Swapping residues in a nanobody against a Bacillaceae phosphohexomutase

The target is a phosphohexomutase from Bacillaceae, possibly just one domain of it: MYKWDVKGKAVFSFNEQYLLLSVIKGDGILVHSGEQYSLKKGTHLIIPVGLGEFEVDGDCELMVVSHP

The starting binder is a nanobody (VHH): DVQLVESGGGLVQPGGSLRLSCAASGRTFGPNNMGWFRQAPGKAREFVVAISSGGNTMDAVSLEGRFTISRDNAKNTVYLQINSLRPEDTAVYYCASSPRNGFGYLGQEDYYDYWGQGTLVTVSS

The predicted pose of the binder on its target:
Amino acid sequence: MYKWDVKGKAVFSFNEQYLLLSVIKGDGILVHSGEQYSLKKGTHLIIPVGLGEFEVDGDCELMVVSHP
Amino acid sequence: DVQLVESGGGLVQPGGSLRLSCAASGRTFGPNNMGWFRQAPGKAREFVVAISSGGNTMDAVSLEGRFTISRDNAKNTVYLQINSLRPEDTAVYYCASSPRNGFGYLGQEDYYDYWGQGTLVTVSS
């Protein structure tokens, strides 16, 4: 389990794992393939296996669980 | 190539604090992502905390936020602040560097191309 602290823009690429993301502080957006998803405290997302590259842009902290 | 030298290790009592330093030399430091790993006796090396070239951070939640990374690009140095030290934190601490982009990979050992020789932290029990 990881905690991510994002200030500004960060680009992610996870090809072998799915991720469970939970926004625990702050806000931002997740961008994938031109689609934007709001991130705010209490937002929960699943990043499926093989999604490829996505971007988080904001000032936020996320709790991250990867597939064991 | 990048050379990394860790310092600041030593003997500390439980509940104490310690700051480790990792000085980088050689090629340009500023664009590199930097990480701290540790290896306790008889165990596999494990991820502790990392900082991207852009200042974004990742840490292992199992370490309960007791480990904080920072960087000083003017000195080509990263720091690891360790608080509330426990006997289980006894390990050799390694600094690592990668010139590659990609924040999500900072927790993975094989993402890092350059490694220091380590500094020993001993927490008395």
């Amino acid at each position: 389990m990881y905690k991510w602290d994002v200030k500004g823009k960060a680009v992610f690429s996870f090809n072998e794992q799915y991720l469970l993301l939970s926004v625990i502080k702050g806000d931002g957006i997740l961008v994938h393939s031109g689609e934007q998803y709001s991130l705010k405290k209490g937002t929960h997302l699943i990043i499926p296996v093989g999604l490829g590259e996505f971007e988080v842009d904001g000032d936020c902290e996320l709790m991250v669980v990867s597939h064991p | 190539d990048v050379q990394l030298v860790e310092s600041g290790g030593g003997l500390v009592q439980p509940g104490g604090s310690l700051r480790l330093s990792c000085a980088a030399s050689g090629r340009t430091f500023g664009p590199n992502n930097m990480g701290w790993f540790r290896q306790a006796p008889g165990k596999a090396r494990e991820f502790v905390v990392a900082i991207s070239s852009g200042g974004n951070t990742m840490d292992a939640v199992s370490l309960e936020g007791r480990f904080t990374i920072s960087r000083d690009n003017a000195k080509n140095t990263v720091y690891l602040q360790i608080n509330s030290l426990r006997p289980e934190d006894t390990a050799v601490y390694y600094c690592a560097s990668s010139p590659r982009n990609g924040f999500g990979y900072l927790g993975q050992e094989d993402y890092y191309d350059y490694w220091g020789q380590g500094t020993l932290v001993t927490v008395s029990s």

The site comprises the target's strand residues Y2 to K7, A10 to F12 and M63, along with loop residues M1, S13, F14, Q17 and E53. Numbering runs sequentially along each chain, so the nanobody's numbers follow no antibody scheme. Every structure here is a model, and every effect on binding is predicted by evaluating those models, not measured. The starting nanobody, which the modelling cannot place reliably on the target, is the current lead until another design outranks it.

1. The first design swaps G107Y in CDR3. With the start unplaced, the glycine has no known contacts. The design ranks about level with the start, and the swap is dropped. Y107 lies against the target's Y2 and hydrogen bonds to its Q17 and S66, but these contacts bring no clear predicted gain.

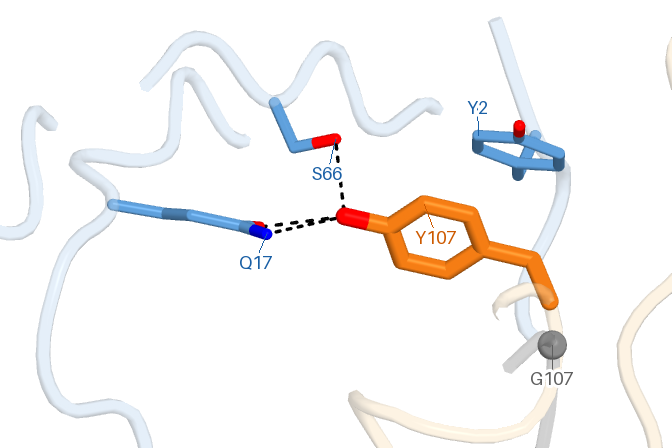
G107Y is shown with target Y2, Q17 and S66, with the old side chain gray, the new one orange and target residues blue, as in all the close-ups. Each close-up shows one of several predicted models, with close polar atoms joined by dashes; some don't hold up in repeat predictions, and the text doesn't count them.

2. This design pairs M58Y in CDR2 with F103I in CDR3, neither position having an established partner. It is a poorer predicted binder than the start, so both swaps are discarded. It also lacks a dependable pose, leaving no contacts to explain the drop or to say which swap is responsible.

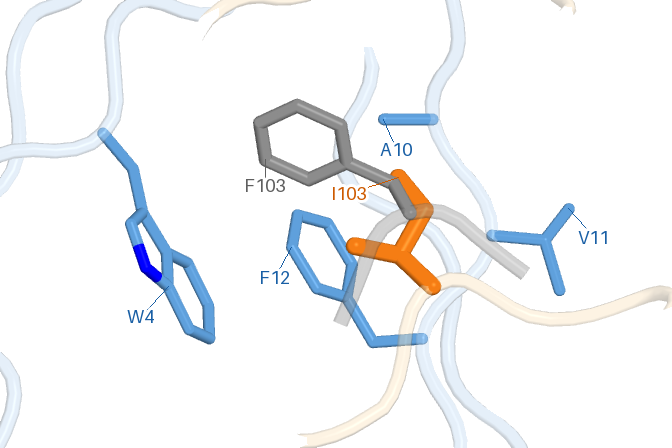
F103I is shown with target W4, A10, V11 and F12.

3. N56E replaces a neutral CDR2 amide, of unknown contacts, with a longer, negatively charged side chain. The swap is predicted to diminish binding and is not kept. The nanobody's placement remains uncertain, so any cost of length or charge is conjecture.

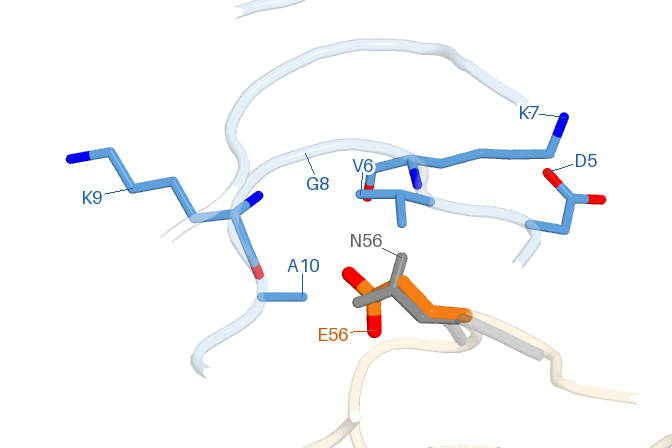
N56E is shown with target D5, V6, K7, G8, K9 and A10.

4. F103W enlarges a CDR3 aromatic ring whose contacts in the start are undefined. Predicted binding is essentially unchanged, and the start remains the current lead. W103 rests on the target's F12, a reasonable aromatic pairing that yields no evident advantage.

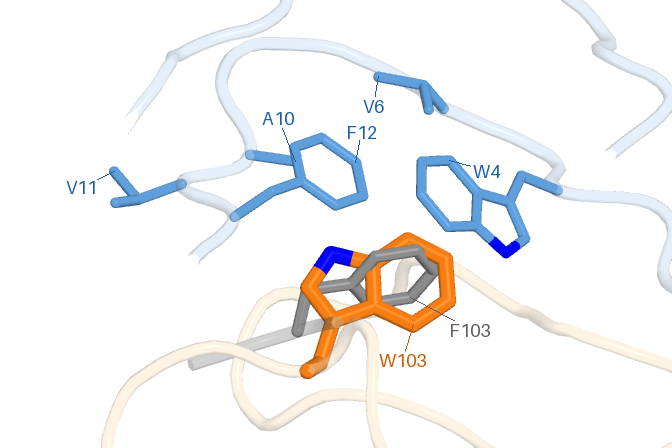
F103W is shown with target W4, V6, A10, V11 and F12.

5. D59E lengthens an acidic CDR2 side chain by one carbon, again with no known contacts to disturb. The ranking hardly moves, and D59 stays. The model still settles on no trustworthy pose, so it says little about this position.

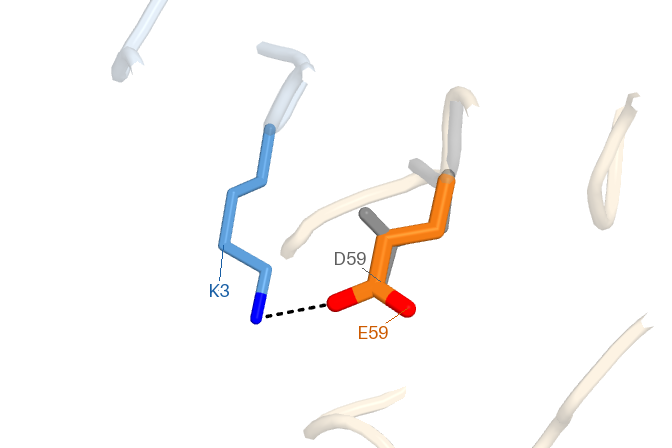
D59E is shown with target K3.

6. G102W puts the largest side chain in place of a CDR3 glycine with no assigned partner. This design ranks alongside the start and is set aside. W102 only grazes the target's V11, suggesting that most of its added surface goes unused.

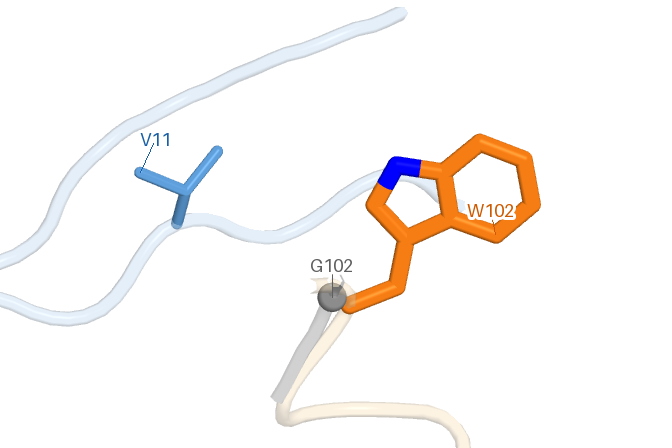
G102W is shown with target V11.

7. N56S returns to the CDR2 asparagine, still without known contacts, and makes it smaller. The result is a better predicted binder and becomes the current lead. S56 hydrogen bonds to the backbone of the target's K7, and the nanobody now has a defined pose. A short polar side chain may fit close to this strand, where the longer asparagine and glutamate fit less easily.

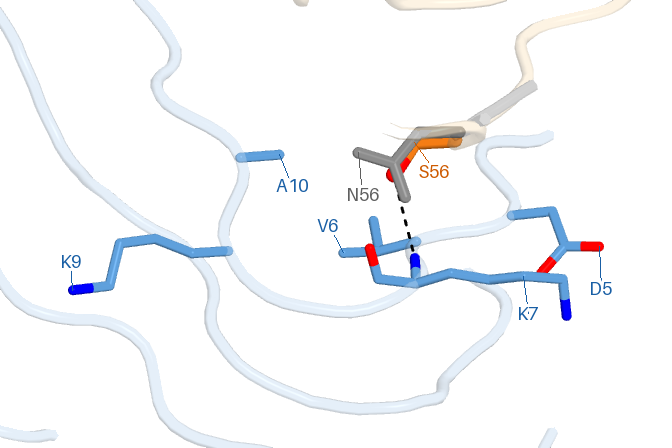
N56S is shown with target D5, V6, K7, K9 and A10.

8. Next come P31S in CDR1 and F103L in CDR3. P31 has no consistent contact with the target, while F103 lies against target W4 and F12 and shares a backbone hydrogen bond with V11. The design ranks higher, and both swaps carry forward. S31 also makes no lasting contact. L103 keeps the V11 bond and the F12 contact, and trades W4 for A10, while the binder's Y105 loses a hydrogen bond to the backbone of target S13. Leucine may sit more comfortably on this hydrophobic patch, but an indirect effect of removing the proline cannot be excluded.

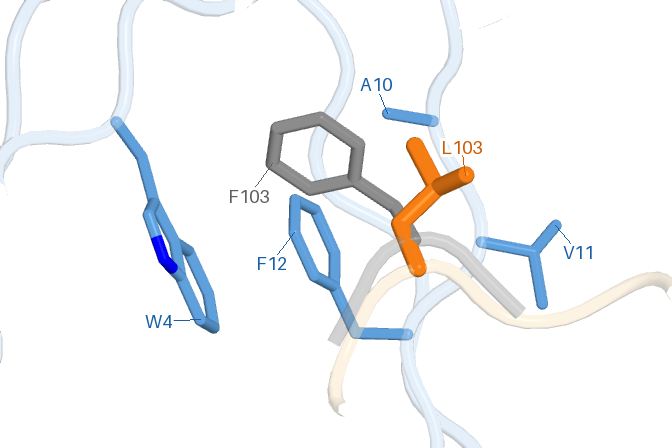
F103L is shown with target W4, A10, V11 and F12.

9. L103I and G104S change adjacent CDR3 residues. L103 contacts target A10 and F12 and bonds to the V11 backbone, and G104 just brushes F12 and S13. Predicted binding stays about the same, so neither swap is retained. I103 preserves leucine's contacts and adds packing and a backbone hydrogen bond with target W4. S104 bonds to the S13 backbone and touches F14. Elsewhere, the binder's V61 loses contact with target M63, so gains and losses may cancel.

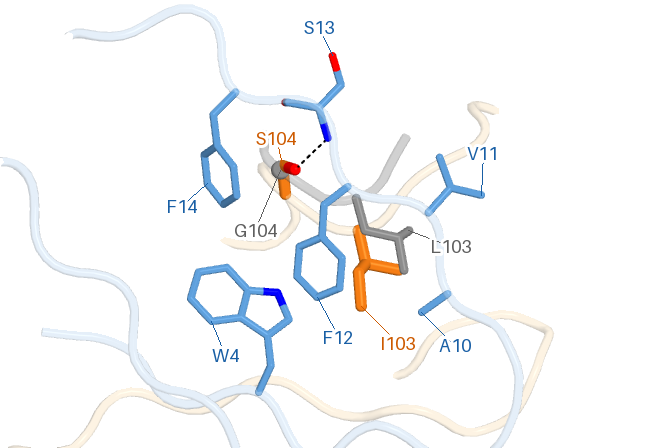
L103I and G104S are shown with target W4, A10, V11, F12, S13 and F14.

10. Here G104S is combined with D59H in CDR2. D59 lies against the target's K3 and pairs with it backbone to backbone, while G104 has only its glancing contact with F12 and S13. The design ranks lower and is dropped. H59 keeps both interactions with K3, and S104 bonds to the S13 backbone and packs against S13 and F14. The contacts do not account for the decline. Losing a negative charge beside a lysine is a plausible cause, but neither swap is tested alone.

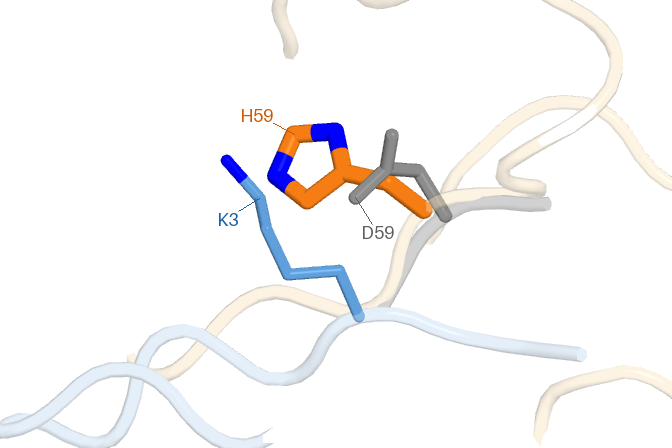
D59H is shown with target K3.

11. This design makes M58F in CDR2 and G102P in CDR3. M58 rests on the target's Y2 and W4, and G102 scarcely reaches V11 and S13. Together the swaps are predicted to boost binding greatly, and the design becomes the current lead. F58 sits against W4 and F12, and P102 against V11, F12, S13 and E53. The binder's L103 gives up target A10 but gains a backbone hydrogen bond with S13, and its Y105 now meets Q17. Phenylalanine probably suits the target's aromatic pair, while proline may hold CDR3 in a shape that pairs well with the target's backbone. The credit cannot be divided between them.

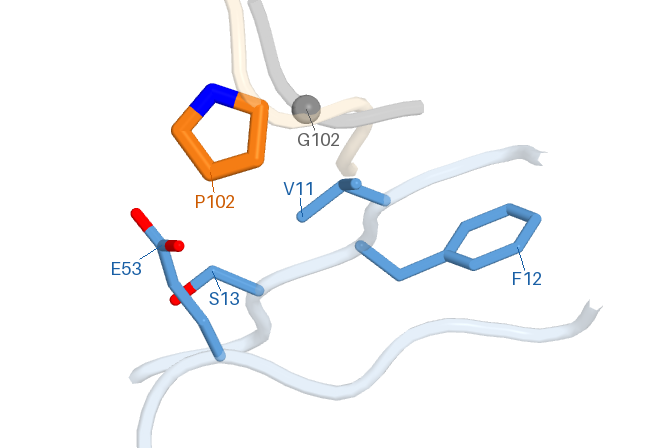
G102P is shown with target V11, F12, S13 and E53.

12. Y105R replaces a CDR3 tyrosine that packs against target F14 and Q17 and hydrogen bonds to the backbone of N15 and E16. The design ranks higher and takes over as the current lead. R105 keeps the packing but loses those hydrogen bonds, so the contacts alone do not explain the gain. Its positive charge may be attracted to the target's nearby E16, although no salt bridge appears.

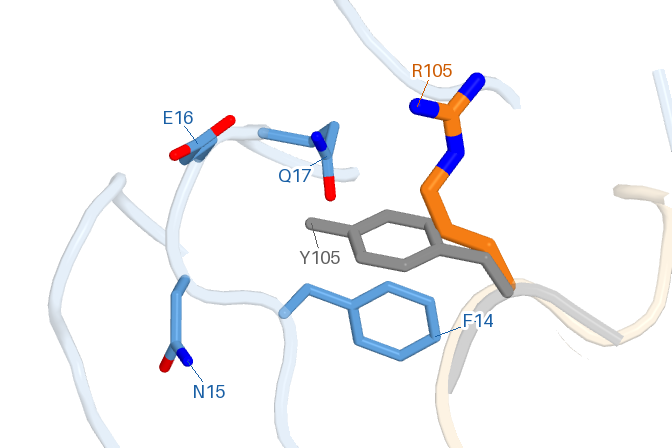
Y105R is shown with target F14, N15, E16 and Q17.

13. F58Y adds a hydroxyl to the ring resting on target W4 and F12, and G104F adds a ring to a glycine that lightly touches S13 and F14. This is a far poorer predicted binder, and both swaps are rejected. Y58 keeps the same partners, and F104 merely skims S13. The binder's L103 loses its backbone bond to S13, and R105 comes away from F14 and Q17. Losses on both sides of position 104 suggest that its new bulk displaces CDR3, though the hydroxyl at 58 may also contribute.

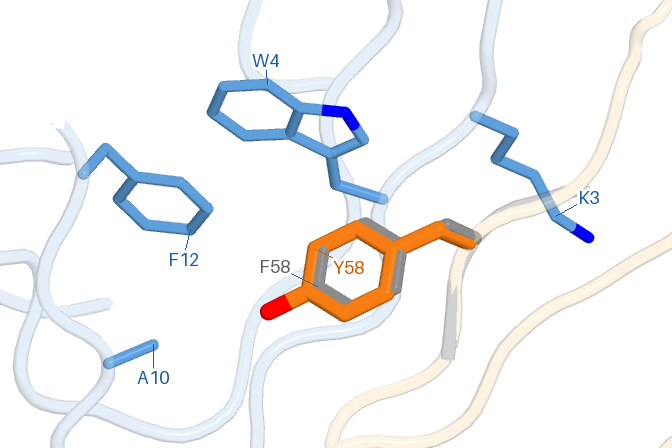
F58Y is shown with target K3, W4, A10 and F12.

14. G107A adds a methyl group to a CDR3 glycine in faint contact with the target's Y2. It makes no appreciable difference to the ranking, and G107 stays. A107 packs against Y2, as the binder's A60 now does too. As with tyrosine at 107, extra contact here seems to count for little.

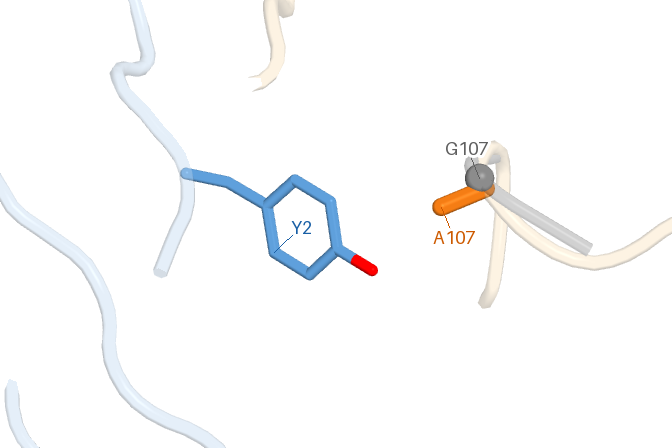
G107A is shown with target Y2.

15. F58W enlarges the CDR2 ring that sits against target W4 and F12. The swap is predicted to diminish binding, so phenylalanine is retained. W58 touches the same residues, and the contacts reveal no cause. The larger indole may fit the space less well while reaching no new partner.

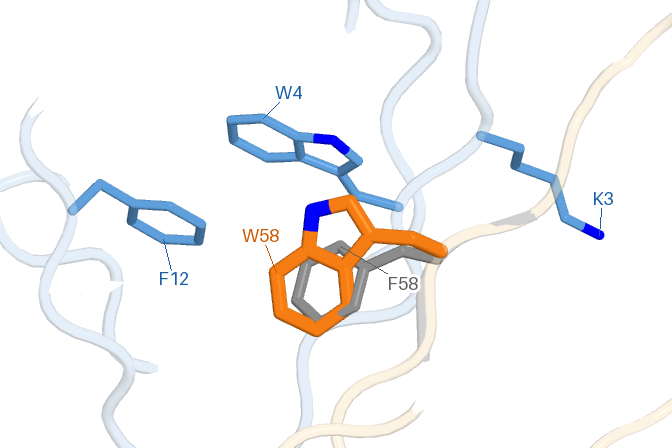
F58W is shown with target K3, W4 and F12.

16. S56A is paired with P102T. S56 packs against target V6 and bonds to the K7 backbone, while P102 contacts V11, F12, S13 and E53. The design ranks far lower, and neither swap is kept. The nanobody can no longer be placed reliably. Alanine lacks serine's hydroxyl and threonine lacks proline's constraining ring, so either loss, or both, could be responsible.

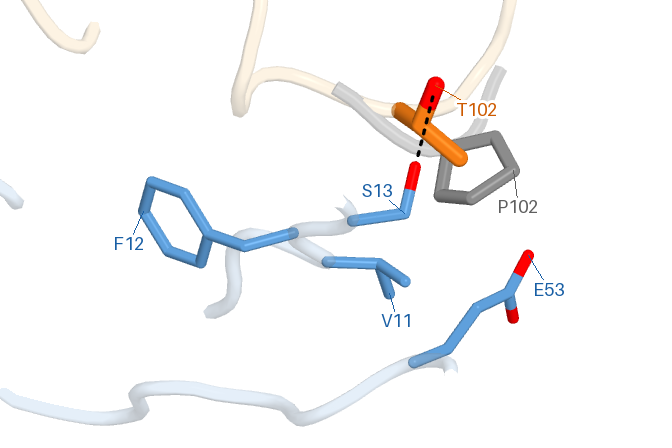
P102T is shown with target V11, F12, S13 and E53.

The best design overall is design 12, which carries P31S, N56S, M58F, G102P, F103L and Y105R. It is a far better predicted binder than the start, and its interface is modelled with confidence.

Its sequence is: DVQLVESGGGLVQPGGSLRLSCAASGRTFGSNNMGWFRQAPGKAREFVVAISSGGSTFDAVSLEGRFTISRDNAKNTVYLQINSLRPEDTAVYYCASSPRNPLGRLGQEDYYDYWGQGTLVTVSS

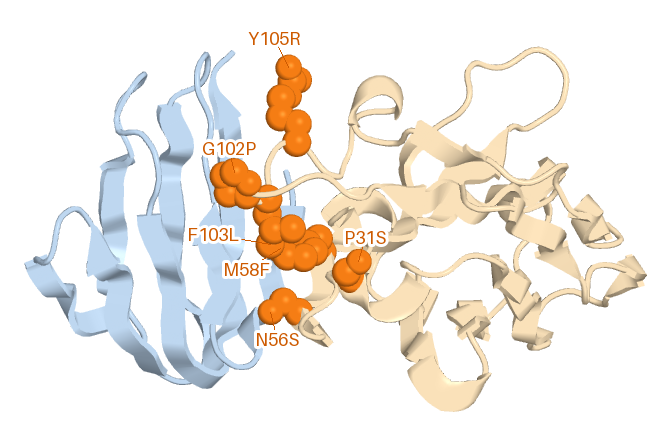
The whole final complex is shown with the target pale blue, the binder pale orange and the side chains that differ from the start as orange spheres.

The predictions favor a binder that pairs with this target's exposed backbone and covers its aromatic side chains. The binder's T57, D59 and V61 form backbone hydrogen bonds with target D5, K3 and M1, respectively, and L103 does so with V11 and S13. From the framework, F47 covers target Y2, and V61 packs against M1, Y2, K3 and M63, though neither position is varied here.

Among side chains, the clearest preferences are for a small polar serine at binder position 56, bonding to the target's K7 backbone, for phenylalanine over tryptophan at 58, against W4 and F12, and for arginine over tyrosine at 105, beside F14 and Q17. Proline at 102 and a medium-sized hydrophobic residue at 103 also appear favored, as does keeping the acid at 59, but that evidence comes from paired swaps.

The predictions argue against glutamate at 56, tryptophan at 58, and giving up S56 and P102 together. Less certainly, they disfavor tyrosine at 58 and a bulky residue at 104. Adding a side chain at 107 creates contacts with the target's Y2 but brings no clear predicted benefit.